# Fitting a nanobody to an acidic face of a Lactobacillales recombinase

The site on this Lactobacillales recombinase posed a mixed chemical problem. Its helices and loops placed aspartates and glutamates right beside leucine, isoleucine and alanine, so a binder had to cover nonpolar surface while accommodating carboxylates that are costly to strip of water. All structures and outcomes described here were computed, and none was measured.

Target sequence: MDYDTDDILFETIREQNKQYLNIFEADLKATHLKMNTISNHLATVDFYINTYLLYYEPLEMAAGCGNEIHGFLGDFFIRKAMWSTPVTIKSTAASIKKFYKSMLEHGHVDKESYLILCDDIKENMSDWQAECEGYNNSDDLDW

Starting nanobody: DVQLVESGGGLVQPGGSLRLSCAASESLFSKYLMAWYRQGPGEQRELVAVILVSGIAIYADSVKGRFTISRDNAKNMVYLLMSNLRPEDTAVYYCNRYGSGPWGQGTQVTVSS

Co-folded model of the target and the binder:
């Protein structure tokens, strides 16, 4: 009797990610943010951990803290998210940093990984925004 | 990158037990799902078990209830406890990141009376 191990792994990780998002939501509510802002952070992080990290292989949330952000903001988000703009790249990066700060504080990612994430975002933001602008100006080819 | 060392294999009688060990680099452990695979005589390599960073484990049907995968992040080790071994479990066993190489030499498990 065989089963699709990838499907089981994806579902297991999605269930873990629900718990991580619940922790993040609780932290956001404690900071007096408006509910609309909280919803936007949650949706952005949900897209990152559940859509991007699970798109090609079953990557757990912790694997997204660090160098994986480059493949997301420098490529996947630009090509796959209909709402991607230079502005939304910046706000998306901010939401992801806020999430991994929450995860760090709860012991779910290590400090070194968080610092790598922050450094990669800082070093690459201008390149990501420029790539996004170039892609969107040629989007009539992709319909 | 080629920092996977499997050990603990050997010759055992049917019904016996063995514990396999895998020493892996810290970079392979900290972010990734780890797995045991095996390759029997004349067969392709097949997945035996997967363990998430969180410790949740998933098993091939052929070994469920008999094998236990575990990990020790402090020692950078992955283990496979094999119980109630059968002749069809005879194979070279490999440890790796789930879904990818590189491959080590593996450790031979032979189940024979």
């Amino acid at each position: 009797m065989d089963y699709d191990t990838d499907d089981i792994l994806f579902e297991t990780i999605r269930e873990q990610n629900k718990q991580y998002l619940n922790i993040f939501e609780a932290d956001l509510k404690a900071t007096h943010l408006k509910m609309n802002t909280i919803s936007n952070h949650l949706a952005t992080v949900d897209f990152y951990i559940n859509t991007y990290l699970l798109y090609y292989e079953p990557l757990e949330m912790a694997a997204g803290c660090g160098n994986e952000i480059h493949g997301f903001l420098g490529d996947f988000f630009i090509r796959k998210a209909m709402w991607s703009t230079p502005v939304t790249i910046k706000s998306t990066a901010a939401s992801i940093k806020k999430f991994y700060k929450s995860m760090l504080e709860h012991g779910h990612v290590d400090k070194e990984s968080y610092l790598i994430l922050c450094d990669d975002i800082k070093e690459n933001m201008s390149d990501w925004q420029a790539e996004c602008e170039g892609y969107n100006n040629s989007d009539d080819l992709d319909w | 990158d080629v920092q996977l060392v499997e050990s603990g294999g050997g010759l055992v009688q049917p019904g016996g037990s063995l514990r396999l060990s895998c020493a892996a680099s810290e970079s392979l452990f900290s972010k990734y799902l780890m797995a045991w695979y095996r390759q029997g005589p004349g067969e392709q390599r097949e997945l035996v078990a997967v363990i998430l960073v969180s410790g949740i484990a998933i098993y091939a049907d052929s070994v469920k209830g008999r094998f236990t995968i575990s990990r020790d992040n402090a020692k950078n080790m992955v283990y496979l406890l094999m119980s109630n071994l059968r002749p069809e479990d005879t194979a070279v066993y490999y440890c790796n990141r789930y879904g990818s190489g590189p491959w080590g030499q593996g450790t031979q498990v032979t189940v024979s009376s």

Numbering runs sequentially along each chain, without an antibody scheme. In the starting model, CDR1 lay against the target's Leu9, Leu59, Glu60 and Ala63, CDR2 reached from Ile8 to Gln16 and over to Glu60, and CDR3 sat by Thr5, Asp6 and Glu57. Each mutant was built on and compared with the incumbent, the best design up to that point.

## 1. G99R

G99R, in CDR3, was predicted to be harmless but no improvement. The glycine had made no consistent contact, whereas arginine formed a salt bridge with the target's Asp6. Exposed ion pairs often barely repay the cost of shedding water and ordering a long side chain, which may have been the case here.

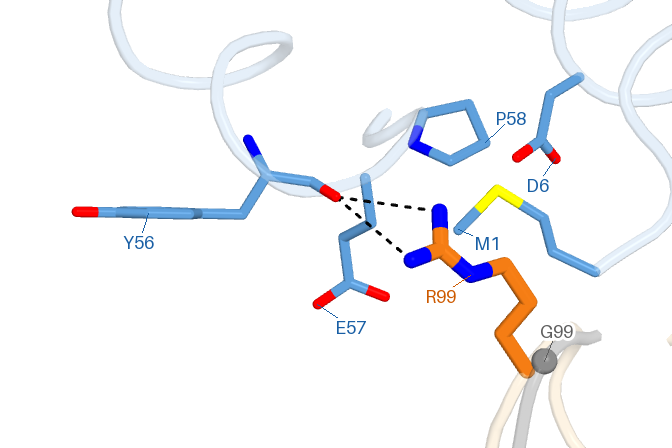
G99R near the target's Asp6 and Glu57, with the old residue gray, the new one orange and target residues blue. Only one of the repeated predictions is pictured each time, with dashes for its possible hydrogen bonds; the text goes by what most predictions agree on, which may be fewer bonds.

## 2. I58E

Predicted affinity hardly moved with I58E. The CDR2 isoleucine had rested on the target's Ile8 and Leu9, and glutamate kept only Ile8. Tolerance of a charge suggested a partly exposed position, where the carboxylate could stay in water.

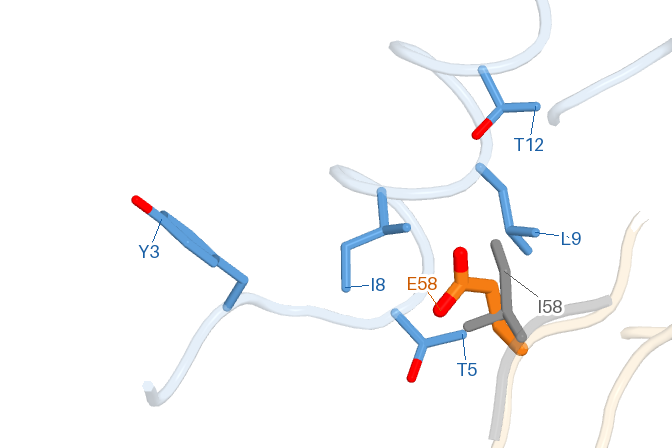
I58E beside the target's Ile8 and Leu9.

## 3. V53H

The CDR2 swap V53H was computed to be neutral. Histidine gave up valine's packing against the target's Glu60 but preserved the backbone hydrogen bond to it, an interaction that needs no particular side chain.

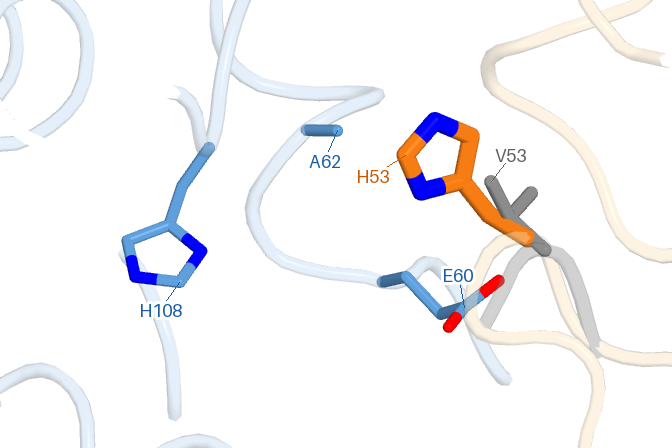
V53H with the target's Glu60, Ala62 and His108.

## 4. I58L

The I58L mutant was expected to bind about as well as the incumbent. Leucine covered the target's Ile8 and Leu9 just as isoleucine had, so this spot seemed indifferent to where the side chain branched.

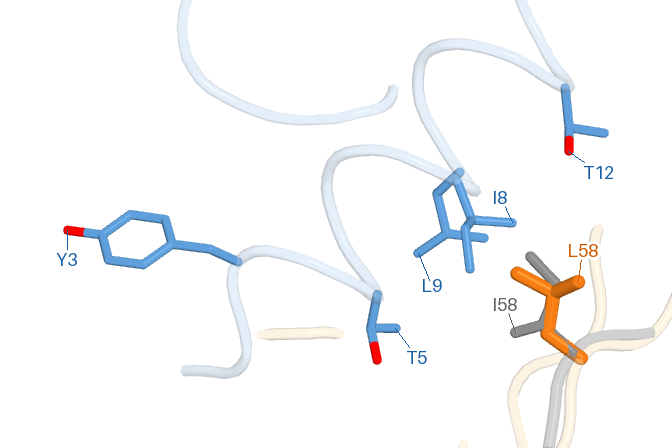
I58L alongside the target's Ile8 and Leu9.

## 5. I56L

I56L, also in CDR2, made no appreciable difference to predicted affinity. Isoleucine had leaned on the target's Thr12, while leucine only grazed Thr12 and Gln16. Nearby, the binder's Leu52 picked up the target's Leu9, perhaps offsetting the looser fit.

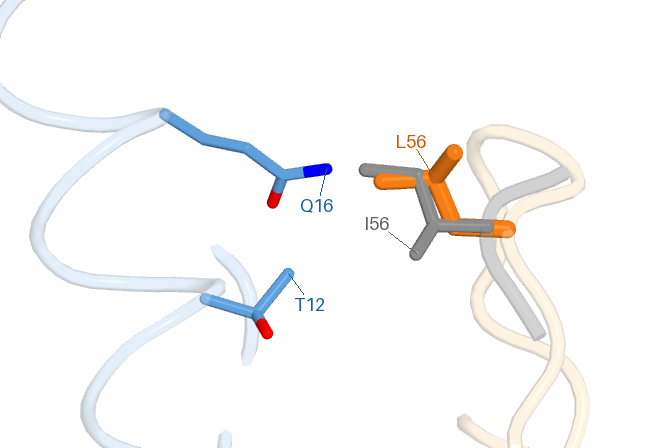
I56L opposite the target's Thr12 and Gln16.

## 6. L33N

In CDR1, L33N was predicted to be harmless, without being helpful. Leucine's packing on the target's Leu9 and Glu60 gave way to a hydrogen bond with the backbone of Pro58. The binder's Leu52 reached Leu9 and its Ser54 gained hydrogen bonds to Glu60, but its Lys31 lost a bond to the target's Cys65 backbone and its Val53 stopped packing on Glu60. These gains and losses apparently cancelled.

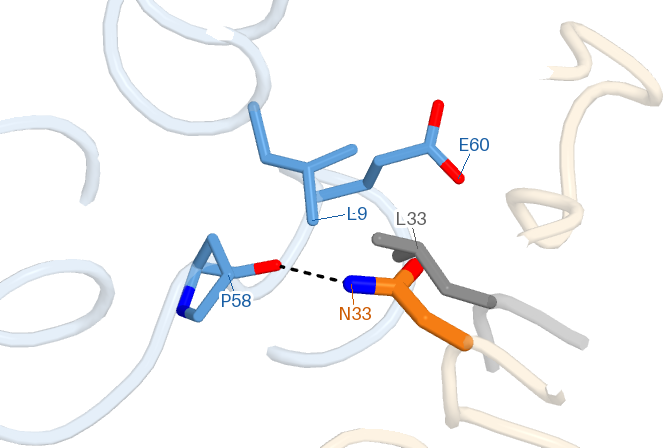
L33N among the target's Leu9, Pro58 and Glu60.

## 7. L52K

Predicted affinity decreased sharply with L52K. The CDR2 leucine had packed against the target's Glu60, and with lysine the complex could not be modelled reliably. Although a neighboring glutamate might seem to invite a positive charge, the leucine was probably using its nonpolar stem. The starting design remained the incumbent.

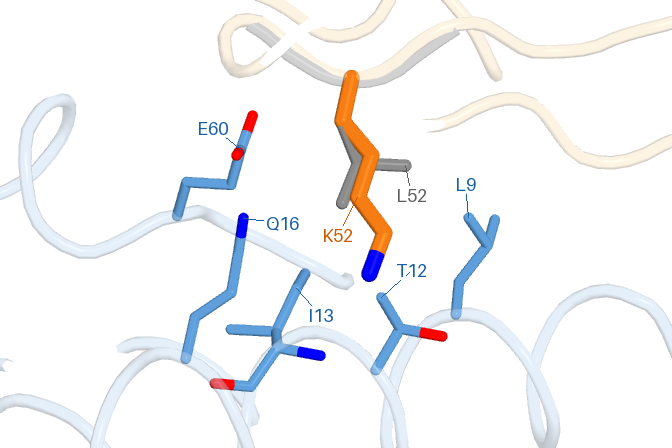
L52K overlaid on the incumbent's pose, near the target's Leu9, Thr12 and Glu60.

## 8. K31L

K31L was computed to be favorable, and this mutant became the incumbent. The CDR1 lysine had touched the target's Ala63 and hydrogen-bonded to the Cys65 backbone. Leucine nestled against Ala62 and Cys65, and its main chain bonded to that of Ala63. The binder's Leu52 also gained contact with the target's Leu9. A compact nonpolar group plausibly suited this alanine-rich helix, letting the backbones pair with no charge to desolvate.

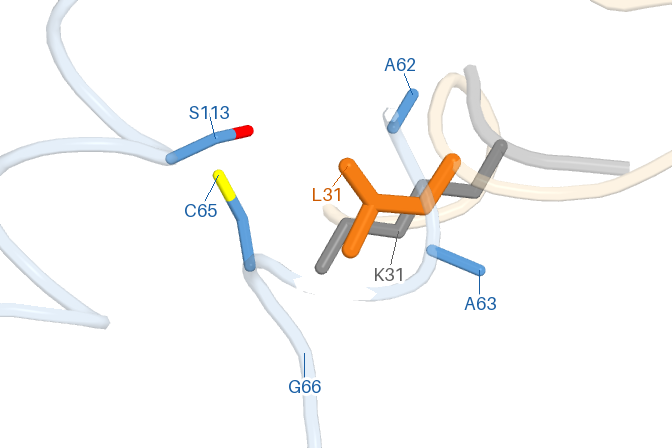
K31L against the target's Ala62, Ala63 and Cys65.

## 9. L52H

On the K31L background, L52H was expected to give a much weaker binder. Leucine now spanned the target's Leu9 and Glu60, whereas histidine left no trustworthy binding arrangement. A flat, polar ring was presumably a poor substitute for an aliphatic group between them.

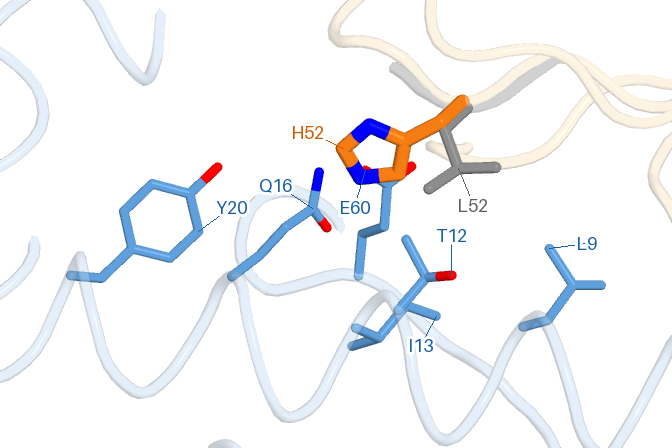
L52H overlaid on the incumbent's pose, with the target's Leu9, Ile13 and Glu60.

## 10. L33A

Predicted affinity increased with L33A, making K31L/L33A the incumbent. Leucine had been in contact with the target's Leu9, Pro58 and Glu60, while alanine merely brushed Glu60. The binder's Val50 lost Leu9 too, but its Ser54 gained a backbone hydrogen bond to Glu60.

Less packing would not in itself explain a gain, but removing bulk may have let CDR2 settle against Glu60. Asparagine had allowed the same Ser54 bond without net benefit, though it was larger, polar and tested with Lys31 still present.

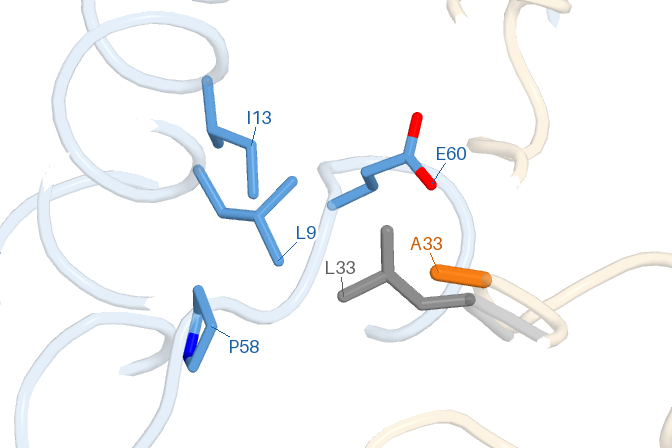
L33A facing the target's Leu9, Pro58 and Glu60.

## 11. G99R

Added to K31L/L33A, G99R again left predicted affinity essentially unchanged. Where glycine had no stable partner, arginine lay against the target's Asp6 and Glu57 and formed the Asp6 salt bridge. A close approach of like charges, between the binder's Glu26 and the target's Glu112, also disappeared. Even so, these attractive-looking changes did not earn the swap a place.

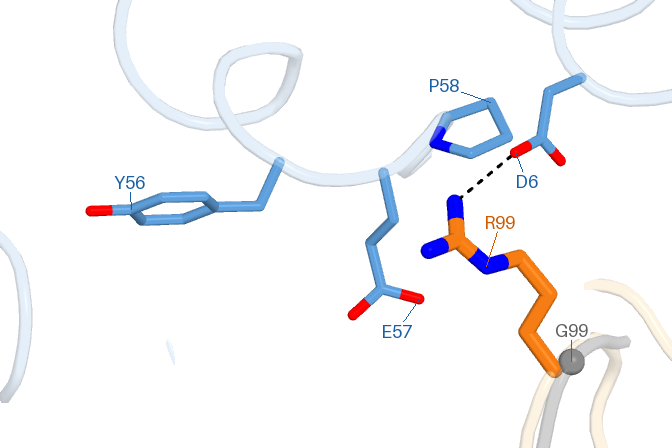
G99R next to the target's Asp6, Glu57 and Pro58.

## 12. L52K

L52K was predicted to be very harmful in the double mutant as well. In place of leucine's contacts with the target's Leu9 and Glu60, there was no credible docked structure. Making room at the binder's position 33 had evidently not made lysine acceptable here.

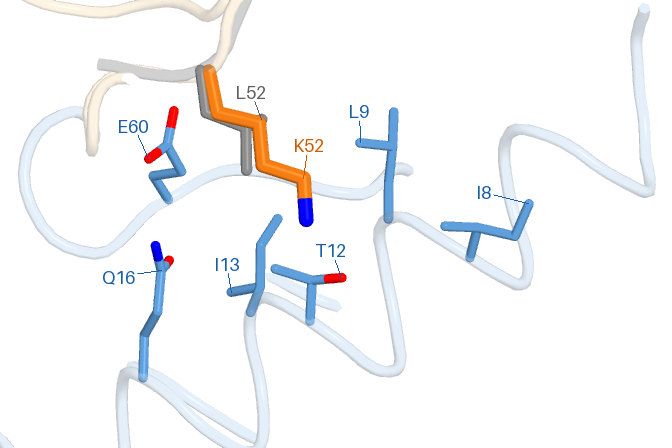
L52K overlaid on the incumbent's pose, amid the target's Leu9, Gln16 and Glu60.

## 13. L52I

The swap L52I was computed to be strongly unfavorable. Isoleucine still touched the target's Glu60 but no longer reached Leu9. Since the two isomers are similarly hydrophobic, shape was the likely cause, with branching next to the backbone fitting poorly. The lost contact alone hardly accounted for so large a drop.

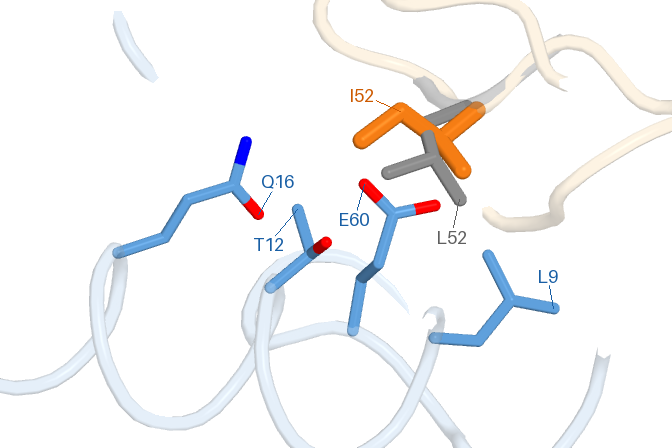
L52I with the target's Leu9, Thr12 and Glu60.

## 14. V53A

With V53A, predicted affinity decreased. Alanine kept the backbone hydrogen bond to the target's Glu60 but lost valine's packing, and the binder's Leu31 lost its main-chain bond to the target's Ala63. New contacts from the binder's Val50 and Ile56 to the target's Leu9 and Thr12, respectively, did not compensate, nor did relief of the Glu26 repulsion. Histidine had shed the same packing without penalty in the starting design, so some bulk here may have mattered for seating the loops.

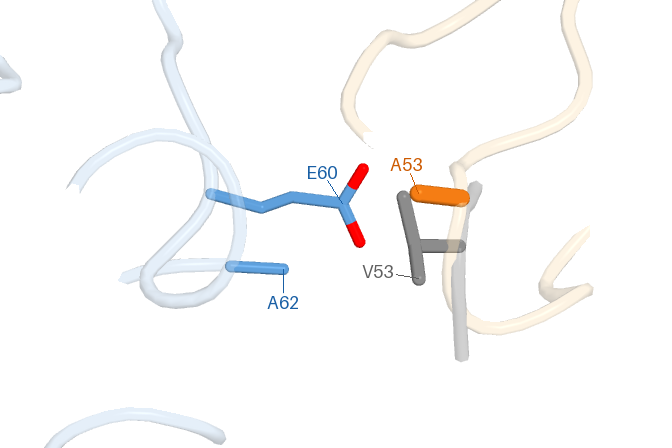
V53A by the target's Glu60 and Ala62.

## 15. L31F

The L31F mutant was expected to be a far weaker binder. Phenylalanine packed on the target's Ala62 and Ala63, and the binder's Val50 regained the target's Leu9, but leucine's main-chain bond to Ala63 was gone. The rigid ring may have held the backbones apart, suggesting that leucine's advantage over lysine involved fit as well as hydrophobicity.

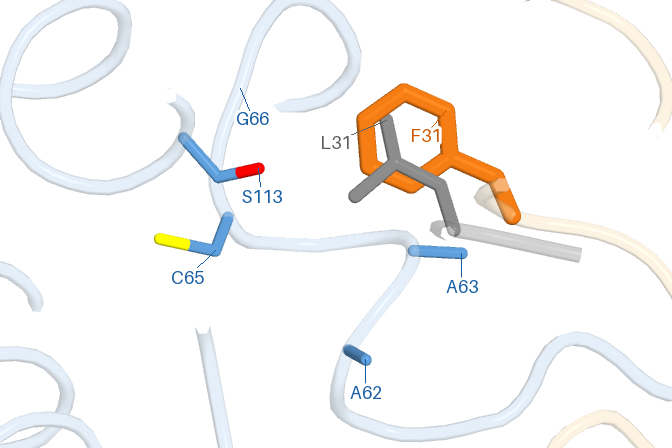
L31F at the target's Ala62, Ala63 and Cys65.

## 16. L52N

L52N brought a large decrease in predicted affinity. Leucine's bridge between the target's Leu9 and Glu60 was replaced by no dependable pose at all. Asparagine branches at the same carbon as leucine, so a similar outline was apparently insufficient in a shorter, polar side chain.

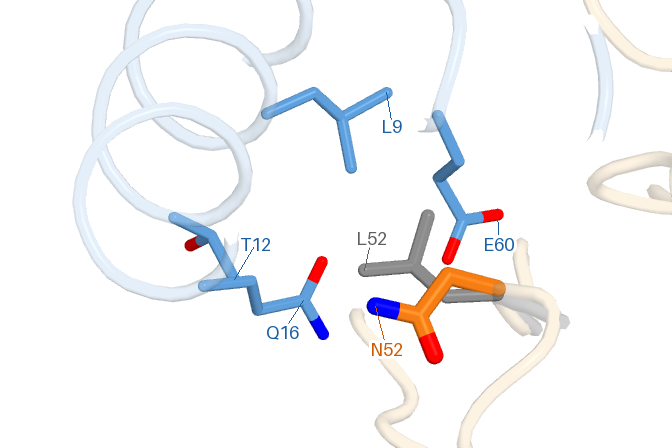
L52N overlaid on the incumbent's pose, close to the target's Leu9, Gln16 and Glu60.

## What this target wants from a binder

The best design was K31L/L33A, which had a confidently modelled interface and was predicted to bind far better than the starting nanobody.

Final sequence: DVQLVESGGGLVQPGGSLRLSCAASESLFSLYAMAWYRQGPGEQRELVAVILVSGIAIYADSVKGRFTISRDNAKNMVYLLMSNLRPEDTAVYYCNRYGSGPWGQGTQVTVSS

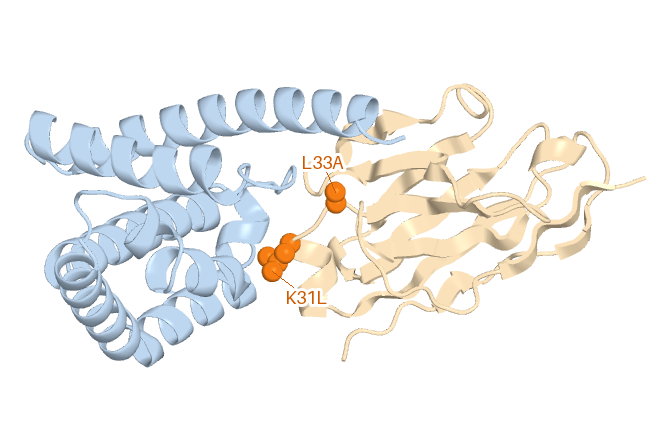
The final complex, with the target pale blue, the binder pale orange and the side chains changed by K31L/L33A as orange spheres.

The predictions favored leucine at binder position 52, spanning the target's Leu9 and Glu60, and every replacement tried there was heavily penalized. They preferred leucine at 31, with its backbone paired to the target's Ala63, a small alanine at 33, and more than a methyl group at 53.

The binder's Ser54 hydrogen-bonded to the target's Gln16 and Glu60, and its Tyr98 covered Thr5, Asp6, Leu9 and Pro58 while bonding to Asp6. Neither was varied, so their importance rested on contacts alone. Binder positions 56, 58 and 99 tolerated the swaps tried, without gain.

Overall, the models favored well-fitted aliphatic side chains and backbone hydrogen bonds over added positive charge, despite the acidic surface. They argued against polar, charged or beta-branched residues at 52, an aromatic ring at 31, and trimming 53 to alanine.